The target is a predicted DNA-binding protein of the MmcQ/YjbR family from Chitinophaga costaii, possibly just one domain of it. The site considered here consists mostly of strands and loops, and the binder is a 120-residue nanobody (VHH).

Target sequence: MLSKNNSYEPITLTEKGRVFPPGFFMPTTHPRLPPLAIPLLQNRAPCRTLPAMNIEAFQQYCSSLKGVTEEFPFGENTLVYKVAGKMFVLTDIDTFESINLKADPEEVIERQERYSSVTPGYHMNKKYWITVETNGDVPNKILQEWIKQSYDLVVSKLPRKDREQL

Starting nanobody: QVQLQESGGGLVQAGGSLRLSCAASGSISTFNMMGWYRQAPGKEREFVAGIKWDGKTTYADSVKGRFTISRDNDTVYLQMNSLKPEDTAVYYCAALDGNEEDDDDLKTYWGQGTQVTVSS

Predicted starting complex, target first:
């Protein structure tokens, strides 16, 4: 028995196909001239961290995914993104205080345990749906990864015909 | 299995009123949104009104001020006032559900439809 009393070895991110760039968290000190994505914060103190995800960045990211459609199925306020007719993320476009997205049931539990900004998807199937605050303790990069994972989860369960057309 | 059943359609004179109802079988607490669509002969199905779980309502421009959507537990209503011949259509109840048993959640469920005819 070679490693009995300390069998813990952190898994490197390269094994999961992801490399963490060292020291990437470079704050944008003067976002005054960025797009209209940060109208309320642009003129006073420099931001020491990346800005919270805003509605424009959210729309840009979701629209960049292959085969995605943007819809407002119940009028003008509920923004929904679908792939092959199935929803993978939604939000209230007017407030943009949170988003709803899917995850595997184990991730739903783990994300709620890890982040205070993550709660069950109220009035949704709580086994698969979470609510994530856009200005909470989930970093923007992680939130984008979760949006991508929600998209991938939906795609992975499509009939082969629909998946092959993406 | 989710079933939606509309009622309250019929024939009414222009300027009159009707109240549509839609009863959902199953737990309404799983519906994120409920609403009404309509389809006139030869036309595409169009959104009429919607109501979210938190009570926020949305209306198509063509019905604002004349129609009122409301929700009571597992039943959604559409009060239709000042009806016009252009409102003649089959009205469909719809619900957006986060399906409890599988990963293709948030499917739209449709009722069978109820005919509304507004005579001039």
């Amino acid at each position: 028995m070679l490693s009995k009393n300390n069998s813990y070895e952190p898994i490197t991110l390269t094994e999961k196909g992801r490399v963490f760039p060292p020291g990437f968290f470079m704050p944008t000190t003067h976002p005054r001239l960025p797009p209209l994505a940060i109208p309320l914060l642009q003129n006073r103190a420099p931001c020491r961290t990346l800005p919270a995800m805003n509605i424009e960045a959210f729309q840009q990211y979701c629209s960049s995914l292959k085969g995605v459609t943007e819809e407002f199925p119940f009028g003008e306020n509920t923004l929904v993104y679908k792939v092959a007719g199935k929803m993978f993320v939604l939000t209230d476009i007017d407030t943009f205080e949170s988003i709803n997205l899917k995850a595997d049931p184990e991730e739903v539990i783990e994300r709620q345990e890890r982040y205070s900004s993550v709660t069950p998807g109220y009035h949704m199937n709580k086994k698969y749906w979470i609510t994530v605050e856009t200005n909470g303790d989930v970093p923007n990069k992680i939130l984008q990864e979760w949006i991508k994972q929600s998209y991938d989860l939906v795609v992975s369960k499509l009939p082969r015909k629909d998946r092959e057309q993406l | 299995q989710v079933q939606l059943q509309e009622s309250g359609g019929g024939l009414v004179q222009a300027g009159g009123s009707l109240r549509l109802s839609c009863a959902a079988s199953g737990s309404i607490s799983t519906f994120n949104m409920m609403g009404w669509y309509r389809q006139a002969p030869g036309k595409e199905r169009e959104f009429v009104a919607g109501i979210k779980w938190d009570g926020k309502t949305t209306y198509a421009d063509s019905v604002k001020g004349r129609f009122t959507i409301s929700r009571d537990n597992d039943t959604v209503y559409l009060q239709m006032n000042s009806l016009k011949p252009e409102d003649t259509a089959v009205y469909y109840c719809a619900a957006l559900d986060g399906n409890e048993e599988d990963d293709d959640d948030l499917k739209t469920y449709w009722g069978q439809g109820t005919q509304v005819t507004v005579s001039s």

Numbering runs sequentially along each chain, without an antibody numbering scheme, and every substitution is in the binder. All structures and verdicts on binding come from computed predictions, not measurements. The starting nanobody, which cannot be placed on the target with confidence, is initially the best design so far.

Problem 1. What does G35D+D103N+D104R, spanning CDR1 and CDR3, do to the starting design?

Solution. The design ranks lower and is dropped. It adds an acid to CDR1 and makes CDR3 more positive, but neither version has a reliable pose, so contacts cannot explain the difference.

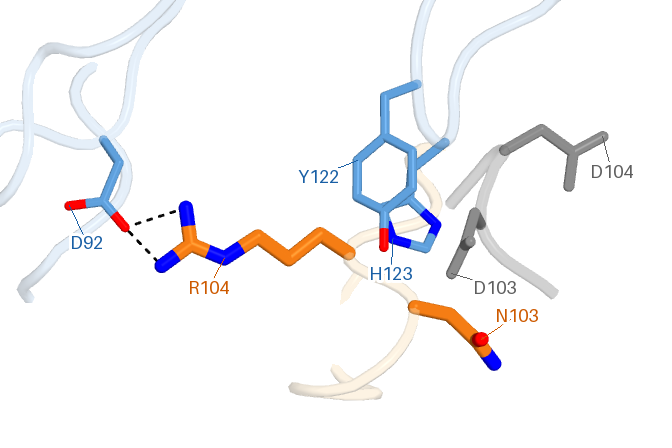
D104R and D103N near target D92, Y122 and H123, with the old binder laid onto the new pose; in close-ups, old side chains are gray, new ones orange and target residues blue. Only one of the repeated predictions is pictured each time, with dashes for its possible hydrogen bonds; a bond that most other predictions lack is treated as absent in the text.

Problem 2. How does the starting design respond to S29F+G98M, in CDR1 and CDR3?

Solution. The pair is predicted to strengthen binding and is carried forward. A credible pose emerges, with binder M98 resting against target L90 and M124, while binder F29 finds no consistent partner. Methionine offers a flexible, nonpolar side chain where glycine has none, which plausibly suits this hydrophobic patch, though neither substitution is tested alone.

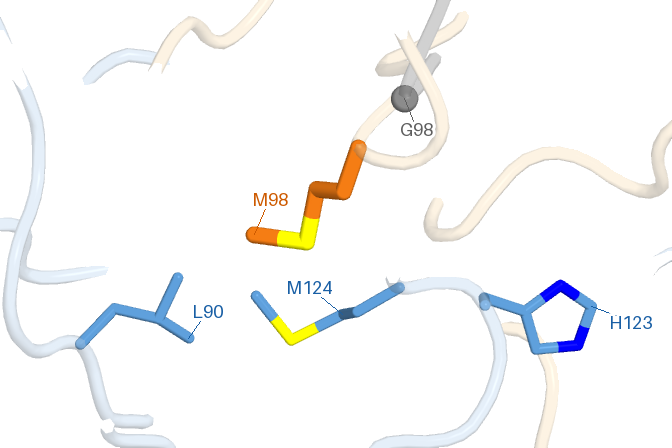
G98M with target L90, H123 and M124, the old binder laid onto the new pose.

Problem 3. What follows from T30V in CDR1?

Solution. Predicted binding is essentially unchanged, and T30 stays. The threonine lies against target H123, whereas the similarly shaped valine makes a backbone hydrogen bond to it. The threonine hydroxyl appears dispensable.

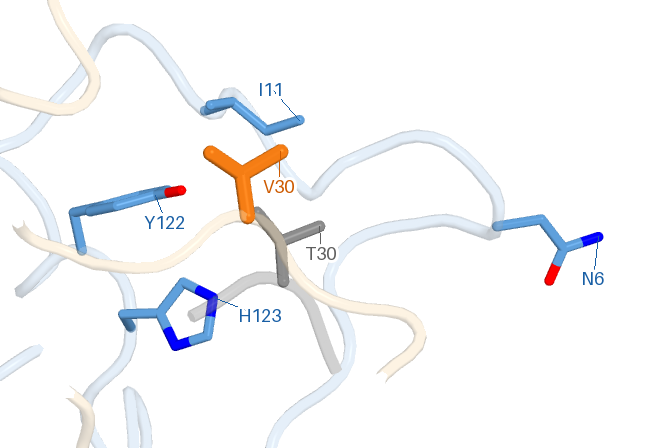
T30V with target N6, I11, Y122 and H123.

Problem 4. How does F29W+A94V+D103L, in CDR1 and CDR3, compare with the best design so far?

Solution. It ranks lower and is set aside. Beforehand, binder A94 sits against target F74 and binder D103 against target N125, with F29 lacking a stable contact. Afterward the pose is uncertain. Valine may crowd the target ring, or leucine may suit the polar asparagine poorly, but these effects cannot be separated.

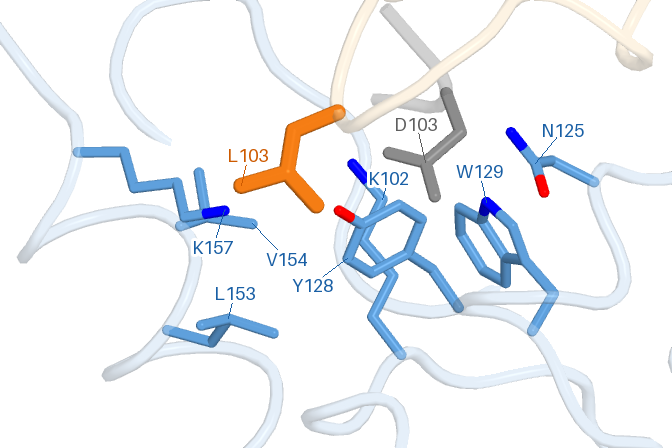
D103L among target residues including K102, N125, Y128 and W129.

Problem 5. What is the effect of K52R in CDR2?

Solution. It is predicted to weaken binding, so K52 stays. The lysine only grazes target D92, yet with arginine no dependable pose remains. The charge is the same, so arginine's larger, flatter tip may be at fault, although so light a contact leaves this uncertain.

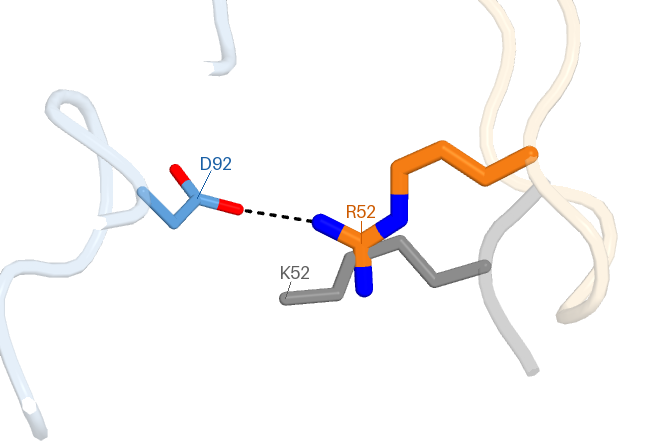
K52R beside target D92.

Problem 6. How does N32D in CDR1 fare?

Solution. The design ranks below the best design so far and is discarded. Binder N32 brushes target Y122 and H123, and the aspartate version cannot be positioned reliably. Since the shape hardly changes, a likely cost is shielding a negative charge from water beside these rings.

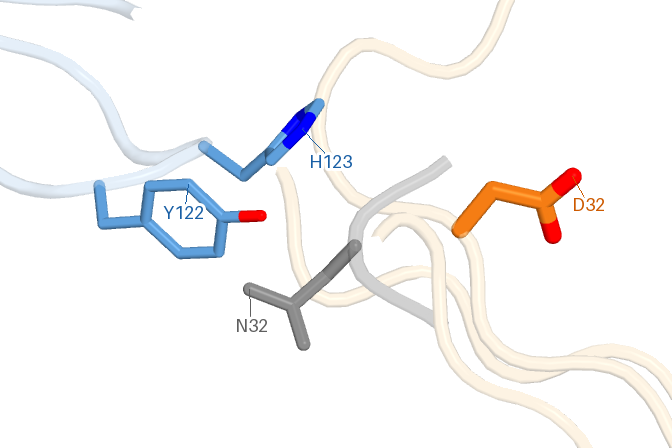
N32D beside target Y122 and H123.

Problem 7. What happens with N32L at the same position?

Solution. It is predicted to stabilize the complex greatly and is kept. Leucine settles against target H123, which asparagine only skims, and binder K56 gains a salt bridge to target E97. Together with the aspartate result, this suggests that position 32 favors a nonpolar side chain able to cover the ring.

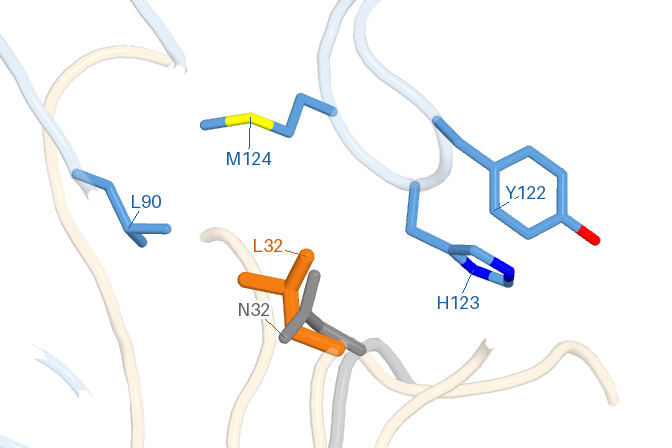
N32L with target L90, Y122, H123 and M124.

Problem 8. What does M33W+W53F+L106I, one substitution in each CDR, do?

Solution. The design ranks far lower and is dropped. In the best design so far, binder M33 meets target F74 and T78, binder W53 meets target Y122 and H123, and binder L106 meets target P73 and M87. The variant has no trustworthy pose. All the replacements are hydrophobic, so altered size and shape are plausible causes, with no single culprit identifiable.

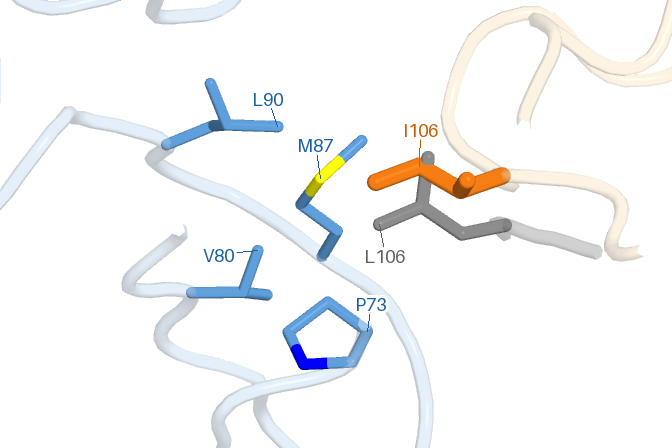
L106I with target P73, V80, M87 and L90, the variant laid onto the earlier design's pose.

Problem 9. How does F31I in CDR1 affect the complex?

Solution. It is predicted to strengthen binding and joins the best design so far. Binder F31 hardly reaches target H123, whereas I31 makes a backbone hydrogen bond to it, and binder F29 gains one too. The smaller, beta-branched side chain may help the loop adopt a shape that presents its backbone to the histidine.

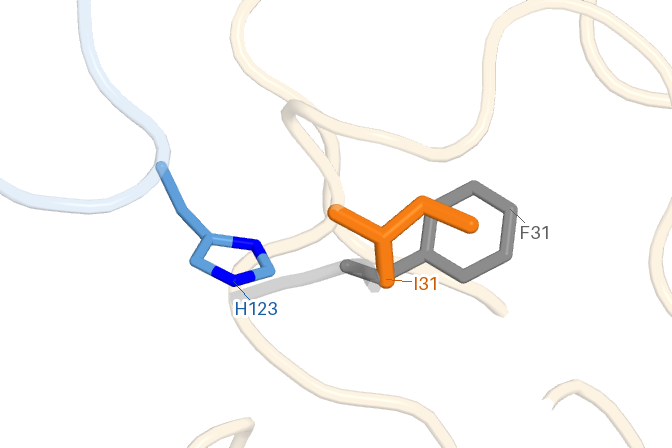
F31I beside target H123.

Problem 10. What comes of W53G+T108V, in CDR2 and CDR3?

Solution. The pair is predicted to destabilize the complex and is not kept. Binder W53 covers target Y122 and H123, while glycine merely grazes Y122. Binder position 108 moves from light contact with target P73 to packing against target F74.

The pose shifts, costing binder I31 its hydrogen bond to target H123, binder F47 its contact with target F74, and binder L106 its contact with target V80. Removing the broad tryptophan ring is a plausible cause, though it is not isolated.

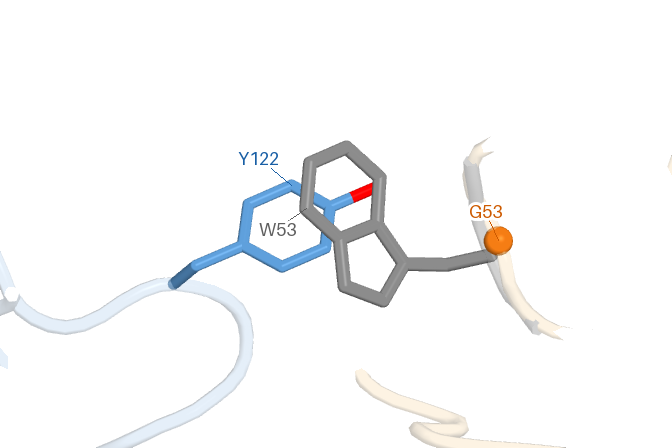
W53G near target Y122, the old binder laid onto the new pose.

Problem 11. Where does I31L+D104L+T108V, in CDR1 and CDR3, rank?

Solution. It falls far below the best design so far, which stands. Binder D104 lies against target K102 and forms a salt bridge with it, while uncharged leucine makes only a glancing contact. Binder positions 31 and 29 lose their backbone hydrogen bonds to target H123, and binder L106 leaves target P73 and V80. V108, like T108, only brushes target P73. The lost charge pair and the disturbed CDR1 probably both contribute.

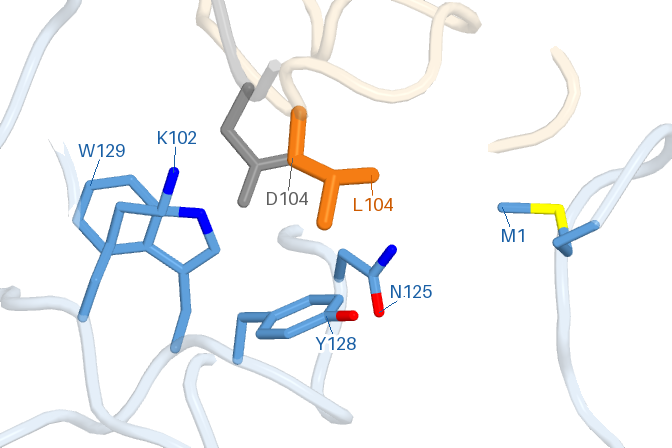
D104L among target residues including K102, N125, Y128 and W129.

Problem 12. What is the result of T30G+W53G, in CDR1 and CDR2?

Solution. Binding is predicted to weaken, and neither substitution is retained. Binder G30 turns threonine's light contact with target H123 into a backbone hydrogen bond. Binder F29 trades its own bond to H123 for packing on target M124 and N125, and binder D102 gains contact with target K86.

However, binder G53 only skims target Y122 and H123, and binder L106 loses target P73 and V80. Both designs containing W53G rank lower, which suggests that the tryptophan matters.

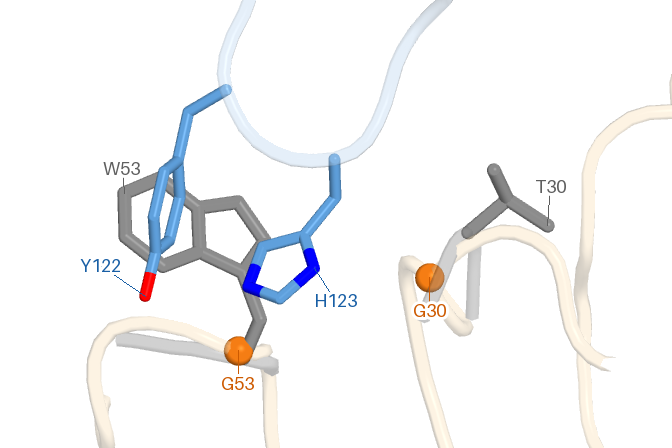
W53G and T30G with target Y122 and H123.

Problem 13. How does M33E+D97S+T108V, in CDR1 and CDR3, fare?

Solution. The design ranks higher and becomes the best design so far. Binder E33 keeps methionine's packing against target F74 and adds a hydrogen bond to target T78, as befits a carbon stalk with a polar tip. In the shifted pose, binder position 108 goes from brushing target P73 to resting on target F74, and binder K52 gains a hydrogen bond to target N77.

Neither D97 nor S97 in the binder has a lasting target contact. No substitution can claim the gain alone, and T108V also appears in lower-ranking designs.

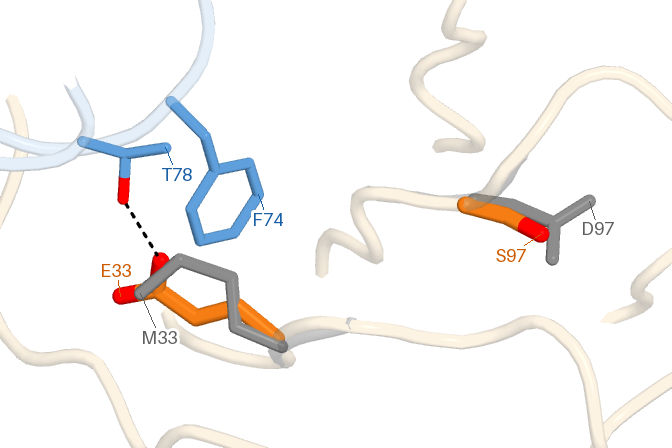
M33E and D97S with target F74 and T78, the old binder laid onto the new pose.

Problem 14. What does F29L+L96P+D103W, in CDR1 and CDR3, do?

Solution. It is predicted to destabilize the complex severely and is discarded. Beforehand, binder F29 makes a backbone hydrogen bond to target H123, and binder L96 lies against target P73 and F74. Binder D103 packs and hydrogen-bonds with target N125 and has a backbone hydrogen bond to target W129. The variant cannot be placed confidently. Proline may distort CDR3, and tryptophan may be too bulky for the polar niche that aspartate occupies.

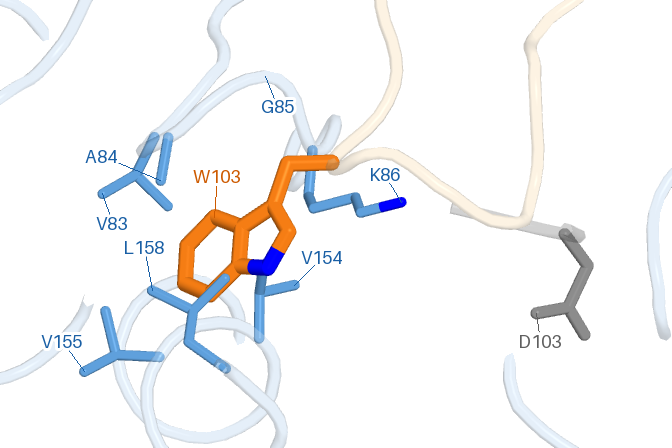
D103W near target residues including K86, V154, V155 and L158, the variant laid onto the earlier design's pose.

Problem 15. What changes with T30S+D102N, in CDR1 and CDR3?

Solution. The ranking holds about level, and the best design so far stays. Binder S30, like threonine, lightly touches target H123. Neutral N102 loses aspartate's salt bridge to target K86. As the pose shifts, binder D103 gains packing with target Y128 and binder D104 loses it with target K102. The K86 bridge seems either inessential or offset by the rearrangement.

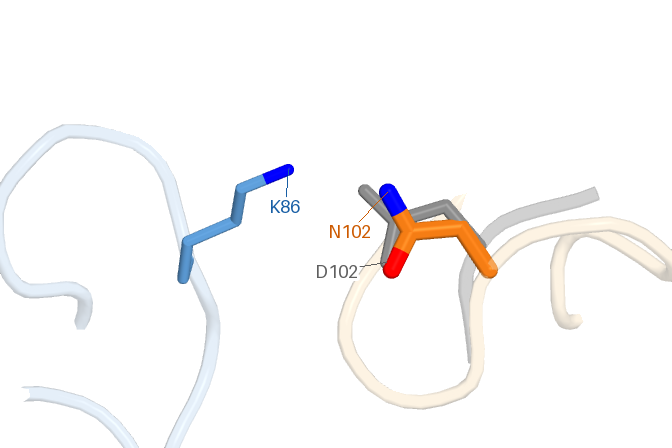
D102N near target K86.

Problem 16. How does G55Y+M98E, in CDR2 and CDR3, compare?

Solution. The pair is predicted to weaken binding and is dropped. Binder G55 grazes target I11, and tyrosine finds no steady partner. Binder M98 nestles among target M87, M124 and W129, whereas glutamate instead hydrogen-bonds to the backbone of target N125.

With the shift in pose, binder D103 loses its packing on target N125 and its backbone bond to target W129, and binder D104 loses packing on target K102. A charge probably suits this hydrophobic patch poorly, though G55Y may share the blame.

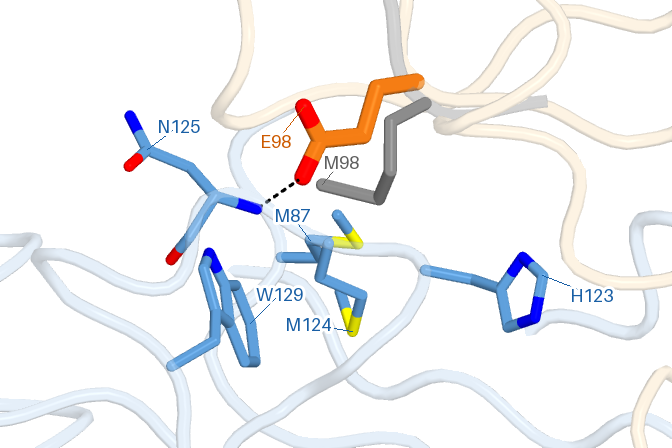
M98E with target M87, H123, M124, N125 and W129.

Problem 17. What is the effect of T58S in CDR2?

Solution. Predicted binding stays much the same, and T58 is retained. Both small hydroxyl side chains just reach target N77. Binder K52 loses its hydrogen bond to N77, suggesting that this bond contributes little.

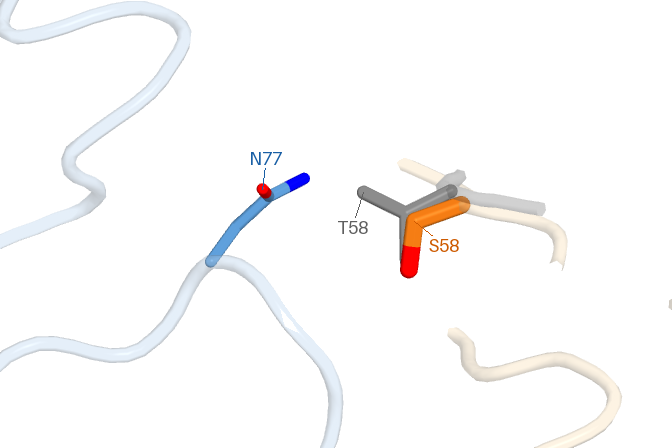
T58S beside target N77.

The best design overall comes from Problem 13 and carries S29F+F31I+N32L+M33E+D97S+G98M+T108V. It ranks far above the start and has a confidently predicted interface.

Final nanobody: QVQLQESGGGLVQAGGSLRLSCAASGSIFTILEMGWYRQAPGKEREFVAGIKWDGKTTYADSVKGRFTISRDNDTVYLQMNSLKPEDTAVYYCAALSMNEEDDDDLKVYWGQGTQVTVSS

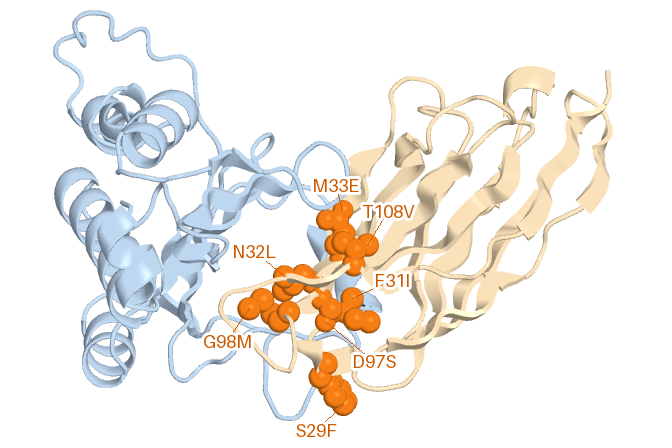
The final complex, with the target pale blue, the binder pale orange and side chains that differ from the start as orange spheres.

Around target Y122 and H123, the predictions favor nonpolar cover from binder L32 and W53, with I31 and F29 making backbone hydrogen bonds to the histidine. The clearest individual gains come from N32L and F31I, while binder position 30 tolerates valine or serine.

Target F74 is surrounded by binder A94, L96, V108, framework Y37 and the stalk of E33, whose polar tip reaches target T78. The hydrophobic patch of target M87, M124 and W129 appears to favor a flexible, nonpolar side chain like binder M98, with binder L106 covering target V80 and M87.

The favored design also matches charges, pairing binder D104 with target K102 and binder K52 and K56 with target D92 and E97. Binder D103 supplies a small polar partner for target N125, while the binder D102 salt bridge seems more expendable.

The predictions argue against aspartate at binder position 32 and arginine at 52. Less certainly, because they are tested only in combinations, they disfavor glycine at 53, an acid at 98, proline at 96, tryptophan at 33 and hydrophobic replacements at 103 or 104.